A minibinder against a DUF4920 domain-containing protein, edit by edit

The target was a DUF4920 domain-containing protein from Flavobacteriaceae.

Target sequence: MKNLVKFCAIAIFVFASCKTGSLEKETVKKEQQEIVAFDSFGDKITNDAVITSSEMLAKFNTLKVGDTLNVKFASNIKEVCTKKGCWMKLPLNDAEETMVTFKDYGFFMPLDAKDREVIVEGKAFVKETSVAELQHYAEDAGKTKEEIAQITVPKKEFAFEANGVLMKK

Starting minibinder sequence: GEDRRRRMERYRRFFEANRDEFRDEPPEEYDRFRRYMDGRGDPERFLRIMENYERNYERQQELYRRRRQ

This is the structural model for those sequences.
């Protein structure tokens, strides 16, 4: 009686243990460790389909004024609004950057966020500010008539409206 | 109605009291806030944006005070 039950139980456990143990260990551990490393702001976004900042620059260079591109890219925070965290600047390369604002002002970044690695999802676009608008802004900022008269060329800027941000802990 | 009008007036006062803070926004966003103050634009969207802005502004000011302690 006892020996017969032992014999059947040993055969079943050996066969089941080898298959089950191997499969479960390999599938779970790798994907979850990297996701935990981020603080999330705004809409919940994922870290998949992320392009580099250099790839983001290449895409900006293809956009015309009036075009928008929905995109997710990685960078680090070069500058954040020091009063409120209501905008930030992300480098695209050593010389070029994009100004990031947040959809409907629904979230701000921490004031100490400078240098943190980020992933942003949102709308990329190019804006052009006319000479007349630039002169108006300069007048509002208290510039002299001579300084305002030096403004003769429209300004083209890379802009980004983020609906969500992941910031590395 | 009257509740919306009262909330709009409250946020007009908030904007005027904090005008220098709103000038930190990109110029076109500052112009958008001014248009809302002049009654141009969707009032429901304006109220949503101002409620968000005020809430997040106050949160940041509180965090800043704690860091000084």
């Amino acid at each position: 009686m006892k020996n017969l039950v032992k014999f059947c139980a040993i055969a079943i456990f050996v066969f089941a243990s080898c298959k089950t143990g191997s499969l479960e260990k390999e599938t779970v551990k790798k994907e979850q460790q990297e996701i935990v490393a981020f603080d999330s702001f705004g809409d919940k976004i994922t870290n998949d389909a992320v392009i580099t900042s250099s790839e983001m620059l290449a895409k900006f260079n293809t956009l015309k004024v009036g075009d928008t591109l929905n995109v997710k890219f990685a960078s680090n925070i070069k500058e954040v609004c020091t009063k409120k965290g209501c905008w930030m600047k992300l480098p695209l390369n050593d010389a070029e950057e994009t100004m990031v604002t947040f959809k409907d002002y629904g979230f701000f970044m921490p004031l100490d966020a400078k240098d943190r690695e980020v992933i942003v999802e949102g709308k990329a676009f190019v804006k052009e500010t006319s000479v007349a608008e630039l002169q108006h802004y300069a007048e509002d900022a208290g510039k002299t008539k001579e300084e305002i008269a030096q403004i003769t060329v429209p300004k083209k800027e890379f802009a980004f409206e983020a609906n969500g941000v992941l910031m590395k802990k | 109605g009257e509740d919306r009008r009262r909330r709009m007036e409250r946020y007009r006062r908030f904007f005027e009291a904090n005008r220098d803070e709103f000038r930190d926004e990109p110029p076109e966003e500052y112009d958008r806030f001014r248009r809302y103050m002049d009654g141009r634009g969707d009032p429901e969207r304006f109220l949503r944006i101002m409620e968000n802005y005020e809430r997040n502004y106050e949160r940041q000011q509180e965090l800043y005070r704690r860091r000084r302690q």

Structures and outcomes alike were computed, the outcomes from predicted interface scores, and nothing here has been measured.

The first mutant carried D24A. In the starting design D24, on the binder's first helix, packed against the target's K83, formed salt bridges with K83 and K84, and made a backbone hydrogen bond to W87. Where D24A was made, the binder's affinity was predicted to be preserved, and the starting design remained the incumbent. A24 still packed on K83 but had lost the salt bridges. Perhaps those surface charge pairs added little because they cost both partners their contact with water.

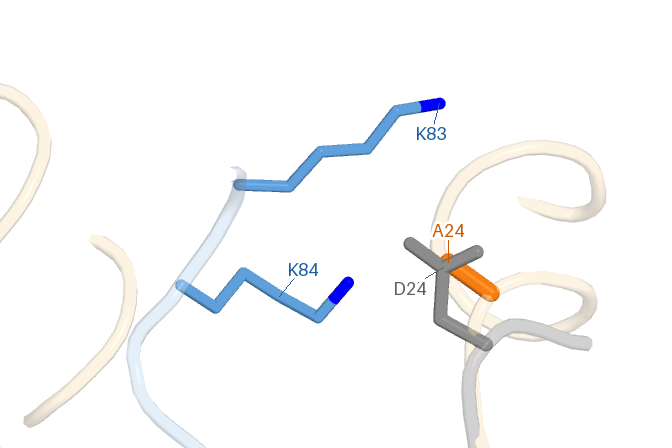
Close-up of D24A, with the old side chain in gray, the new one in orange and the target's K83 and K84 in blue. Dashes in these pictures mark polar contacts in a single prediction; the text goes by what most predictions agree on, which may be fewer bonds.

The next mutant combined D24Y, P27W and N56W. D24 had the contacts just described; P27, at the start of helix 2, packed on the target's Y137; N56, on helix 3, used its side chain to hydrogen-bond to the backbone of Y105 and G106 and also packed on F108. As a variant of the incumbent, this triple mutant was predicted to be a much weaker binder, and it was set aside. No reliable placement of the new side chains emerged. Three bulky aromatics may simply have been too large for the space, though the edits cannot be judged separately.

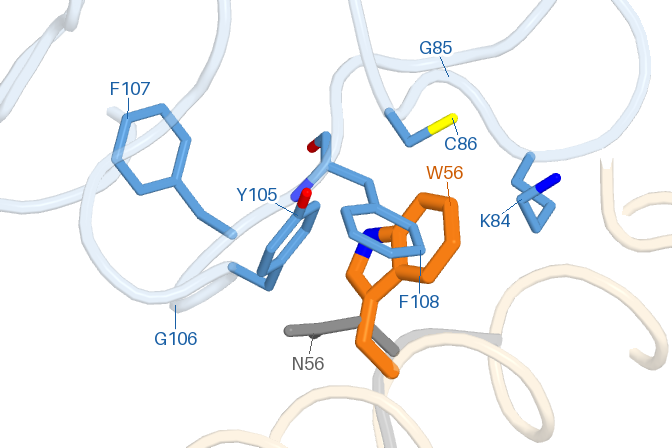
Close-up of N56W, laid onto the earlier design's pose, with the target's K84, Y105, G106 and F108 among the residues drawn.

Y53F and Y57V came next, both on helix 3. Y53 packed on the target's K84, Y105 and F108, and Y57 on K84. With this pair, the binder was predicted to grip the target better, and the double mutant became the incumbent. F53 kept K84 and Y105, while V57 touched both K84 and F108. A likely reason is that losing two hydroxyl groups made this face less polar where it met the target's aromatic rings.

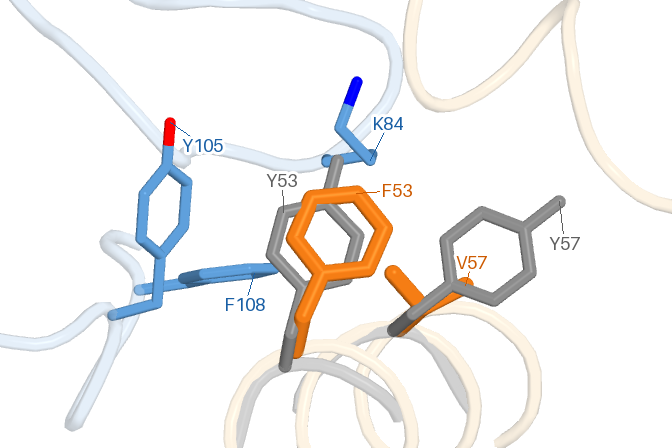
Close-up of Y53F and Y57V beside the target's K84, Y105 and F108.

The following mutant carried P27M and F33M, both on helix 2. P27 packed on the target's Y137 and F33 on Y105. The binder's grip was thereby loosened, by a large margin in the predictions, and the incumbent stayed. M33 still packed on Y105, but M27 held nothing steadily and the whole pose shifted. The loss of the contact with Y137 may have contributed; the pair leaves each edit's share unknown.

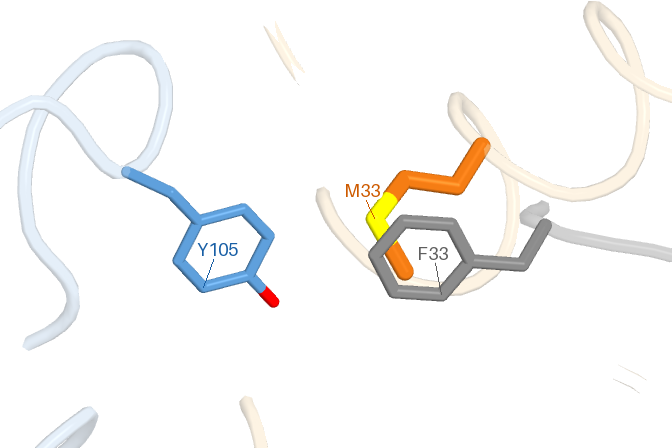
Close-up of F33M beside the target's Y105.

E54R was tried alone. E54 lies on helix 3 and had no lasting contact with the target. In simulations of the complex, the E54R mutant was predicted to bind less favorably than the incumbent, which was kept. R54 made no steady contact either, so the contacts do not explain the result.

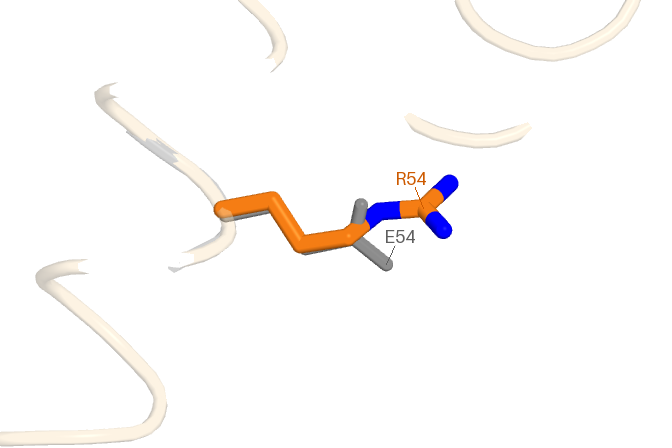
Close-up of E54R, with no target residue near enough to be drawn.

E28V was also a single edit. E28, on helix 2, formed a salt bridge with the target's K127, although it also sat near the like-charged E157. The predicted outcome of E28V was a large loss of binding, and the incumbent was unchanged. V28 could not be placed with confidence. Valine has no charge to offer K127, which is the simplest explanation.

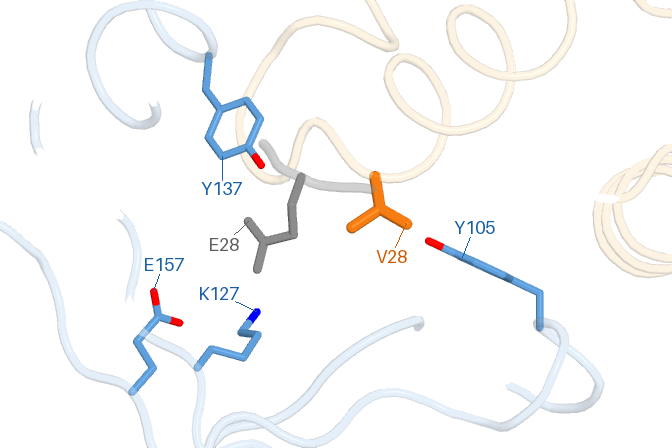
Close-up of E28V, laid onto the earlier design's pose, with the target's Y105, K127, Y137 and E157.

Another mutant paired D24A with E28D. In the incumbent, D24 packed on the target's K83 and bridged to K83 and K84, while E28 bridged to K127. Where both edits were made, affinity was predicted to hold about level, and the incumbent was retained. A24 made only glancing contact with K83, K84 and W87, whereas D28 kept the salt bridge and also packed on K127. The shorter acid evidently could still supply the charge K127 calls for.

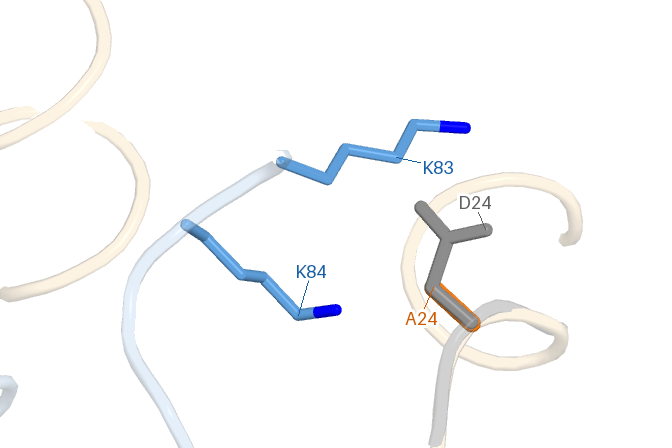
Close-up of D24A beside the target's K83 and K84.

E29S, R34Q and N56G were then combined. On helix 2, E29 only grazed the target's Y105 and R34 formed a salt bridge with D140; on helix 3, N56 hydrogen-bonded through its side chain to the backbone of Y105 and G106 and packed on F108. This mutant was predicted to be a far weaker binder than the incumbent, which stood. S29 still grazed Y105, Q34 lost D140, and G56 kept only slight contact with K84 and F108. Glycine has no side chain with which to replace asparagine's hydrogen bonds, a plausible part of the loss, though the other edits may share in it.

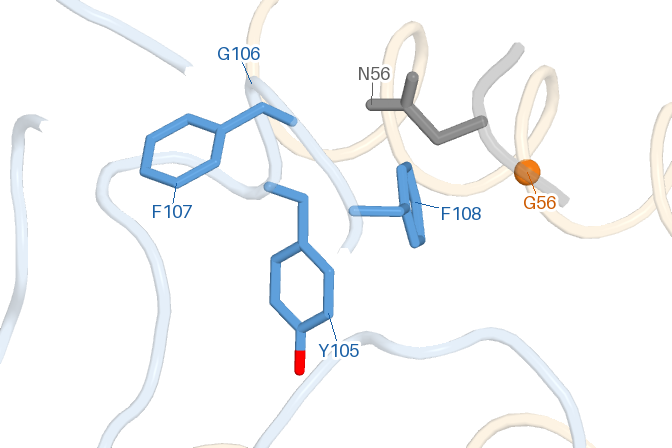
Close-up of N56G beside the target's Y105, G106, F107 and F108.

The next mutant held D31E, N52P and R67F. D31, on helix 2, packed on the target's Y137 near the like-charged D140. On helix 3, N52 hydrogen-bonded through its side chain to the backbone of D104 and packed on Y105 and G106, and R67 bridged to D112. With these edits, the binder was predicted to grip the target far worse, and it was dropped. None of the new side chains had a trustworthy position. Proline tends to disrupt a helix, which may have mattered most, but the edits were not separated.

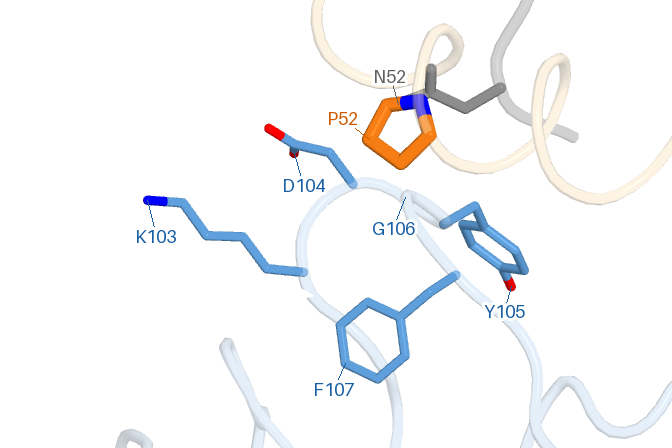
Close-up of N52P, laid onto the earlier design's pose, with the target's D104, Y105 and G106 among the residues drawn.

E21Y and R23V altered helix 1. E21 made a backbone hydrogen bond to the target's K84, and R23 lightly touched D140 and A141. The binder's predicted grip was loosened, and the incumbent remained. Y21 kept the backbone bond and packed on K84, V23 touched nothing steadily, and the neighboring D24 lost its salt bridge with K84. Weaker charge pairing around that lysine is one possible cause.

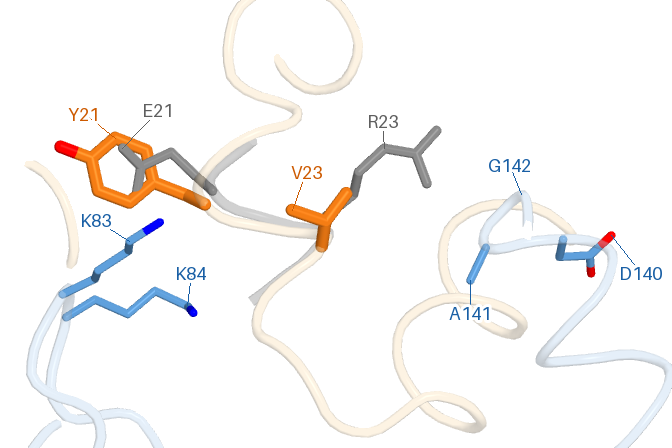
Close-up of E21Y and R23V, with the target's K83, K84, D140 and A141 among the residues drawn.

E25F and I49L were made together. E25, in the loop after helix 1, bridged to the target's K84, packed on C86 and Y105, and hydrogen-bonded to Y105; I49, on helix 3, packed on D104 and Y105. In simulations of the complex, this mutant was predicted to bind much less favorably than the incumbent, which was kept. L49 preserved its predecessor's contacts, but F25 packed only on C86. Phenylalanine may have been too bulky to settle against both loop residues.

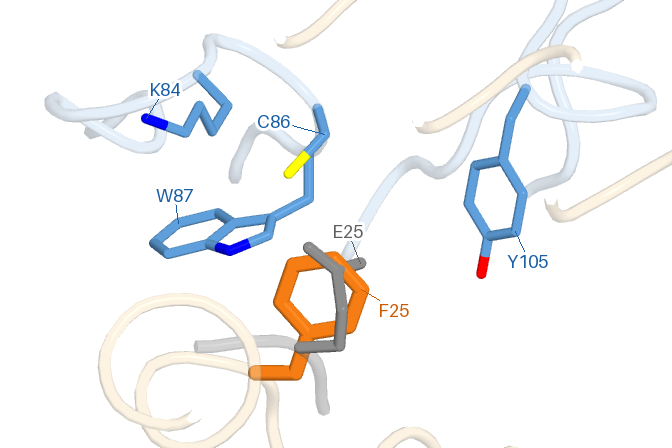
Close-up of E25F beside the target's K84, C86, W87 and Y105.

The same loop position was changed again in E25K, joined by Y64M. E25 had the contacts just given, and Y64, on helix 3, brushed the target's L111. The predicted outcome was a large loss of binding, and the incumbent held its place. M64 packed on L111, yet K25 only skimmed C86, W87 and Y105. A positive charge near the target's K84 would be expected to repel, though the pairing leaves some doubt.

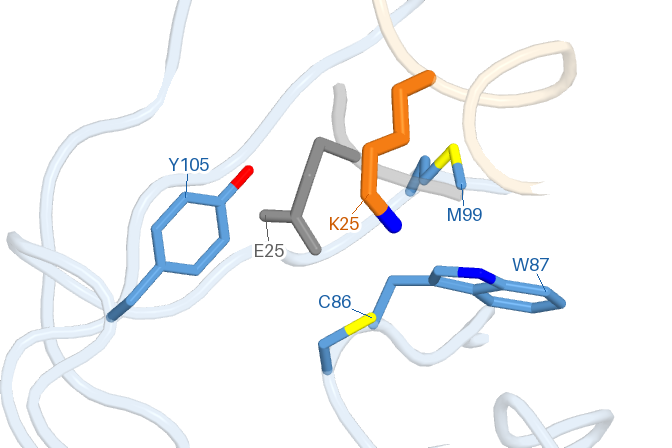
Close-up of E25K, with the old binder laid onto the new pose, beside the target's C86, W87, M99 and Y105.

E21D, E25L and E28D followed as a set. E21 gave the target's K84 a backbone hydrogen bond, E25 had its mixed contacts with K84, C86 and Y105, and E28 bridged to K127. Where these three edits were made, the binder's predicted affinity climbed, and the triple mutant became the incumbent. D21 packed on K84 and formed a salt bridge with it, L25 kept its packing on C86 and Y105, and D28 held K127. Nearby, D24 lost its salt bridges with K83 and K84. A nonpolar side chain probably suited the C86 and Y105 surface, though no single edit can claim the gain.

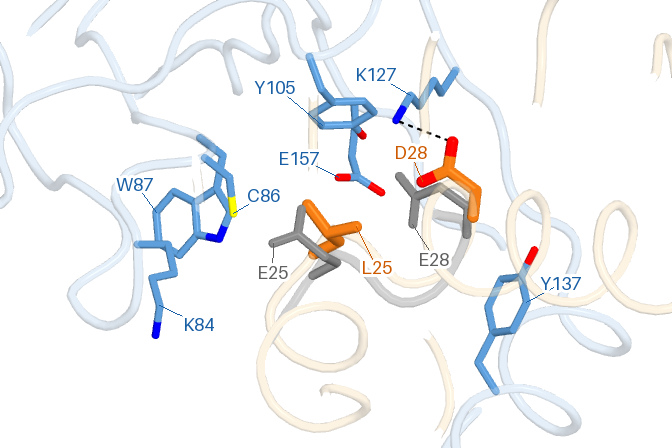
Close-up of E25L and E28D, with the target's K84, C86, Y105 and K127 among the residues drawn.

Q60W was made alone. Q60, on helix 3, hydrogen-bonded through its side chain to the backbone of the target's K84 and M109 and packed on K84 and F108. As a variant of the incumbent, Q60W was predicted to be a far weaker binder, and it was not carried forward. W60 packed on F108, M109 and P110, but both hydrogen bonds were gone. Added aromatic surface apparently did not repay the lost polar contacts.

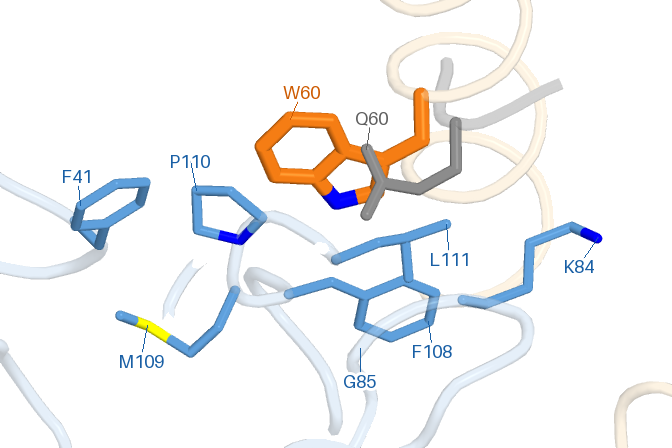
Close-up of Q60W, with the target's K84, F108, M109 and P110 among the residues drawn.

L25A and Q60N were tested together. L25 packed on the target's C86 and Y105, and Q60 had the contacts just described. With this pair, the binder was predicted to grip the target much worse, and the incumbent was unaffected. N60 kept its hydrogen bonds to the backbone of K84 and M109 but not its packing, and A25 merely grazed W87 and Y105. Both new side chains are smaller, so lost packing is a reasonable suspect.

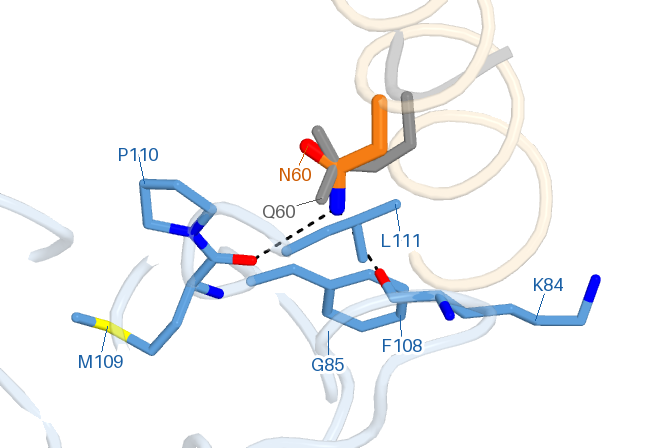
Close-up of Q60N, with the target's K84, F108 and M109 among the residues drawn.

D24A was tried once more, now in the altered setting. Here D24 packed on the target's C81 and K83 and made a backbone hydrogen bond to W87, with no salt bridge to either lysine. The binder's predicted grip was tightened, and this mutant became the incumbent. A24 kept K83 and the backbone bond. With its lysine partners already lost, the aspartate's charge may have been a burden that alanine removed.

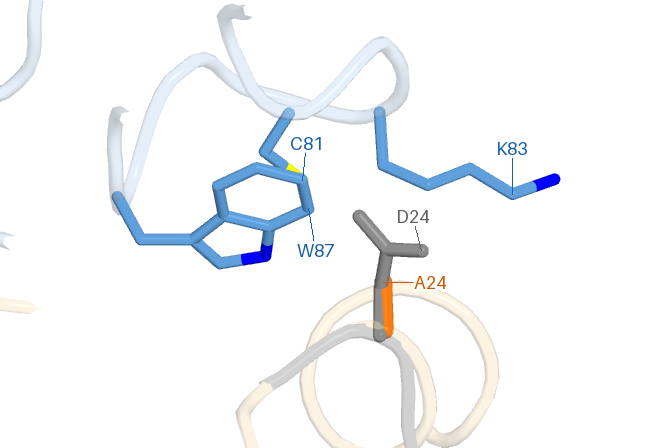
Close-up of D24A beside the target's C81, K83 and W87.

Another mutant combined L25M, N52A and V57E. L25 packed on the target's C86 and Y105; N52 hydrogen-bonded through its side chain to the backbone of D104 and packed on G106; V57 packed on K84 and F108. In simulations of the complex, it was predicted to bind far less favorably than the incumbent, which stayed in place. M25 kept only Y105, A52 barely met Y105, and E57 exchanged its packing for a salt bridge with K84. Alanine cannot make asparagine's side-chain hydrogen bond, which may explain part of the loss.

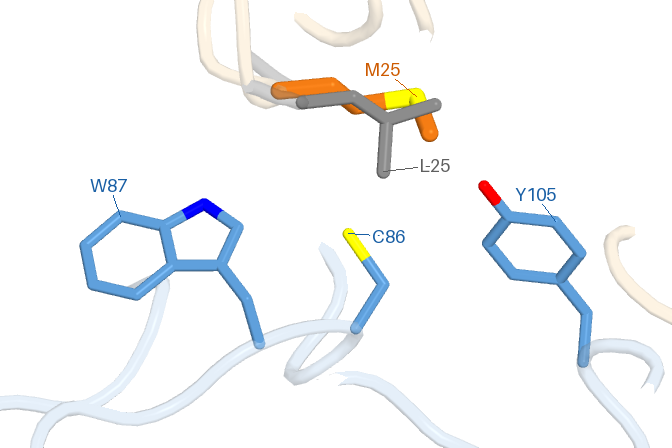
Close-up of L25M beside the target's C86, W87 and Y105.

The overall best was therefore the D24A mutant built on the two earlier gains, carrying E21D, D24A, E25L, E28D, Y53F and Y57V. It was predicted to bind far better than the starting design.

Final design sequence: GEDRRRRMERYRRFFEANRDDFRALPPDEYDRFRRYMDGRGDPERFLRIMENFERNVERQQELYRRRRQ

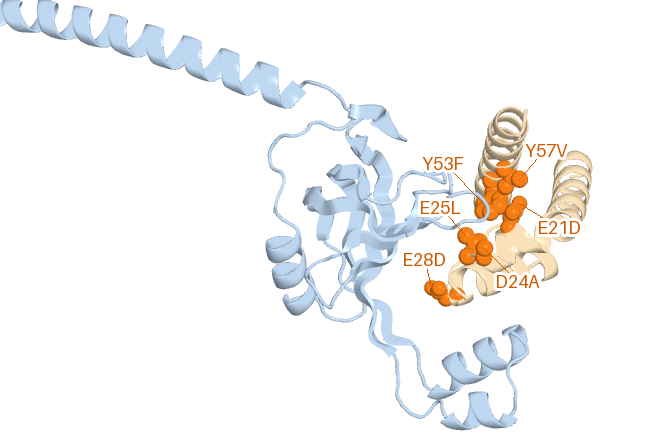
The whole final complex, with the target in pale blue, the binder in pale orange and the side chains that differ from the start as orange spheres.

Taken together, the predictions favor a binder that matches each part of this target with a different chemistry. Facing the target's lysines, they favor acids at position 21, for K84, and position 28, for K127; aspartate served at both, and valine at 28 was costly by itself. Position 24 accepted alanine, which helped only once the aspartate there had lost its salt bridges. At position 25 they favor leucine, packed on C86 and Y105; phenylalanine, lysine, alanine and methionine all appeared in weaker mutants, though always beside other edits.

Helix 3 carries much of the interface. Phenylalanine at 53 and valine at 57 suit the surface around K84, Y105 and F108. Positions 52, 56 and 60 call for side chains that hydrogen-bond to the target's backbone: asparagine, asparagine and glutamine. Tryptophan at 60 failed alone, while the evidence at 52 and 56 comes only from combined edits. P27 against Y137 and F33 against Y105 also seem worth keeping, with the same reservation. Best avoided are bulky aromatics in place of these polar side chains, proline within helix 3, and the assumption that a residue without contacts is free to change, as E54R showed.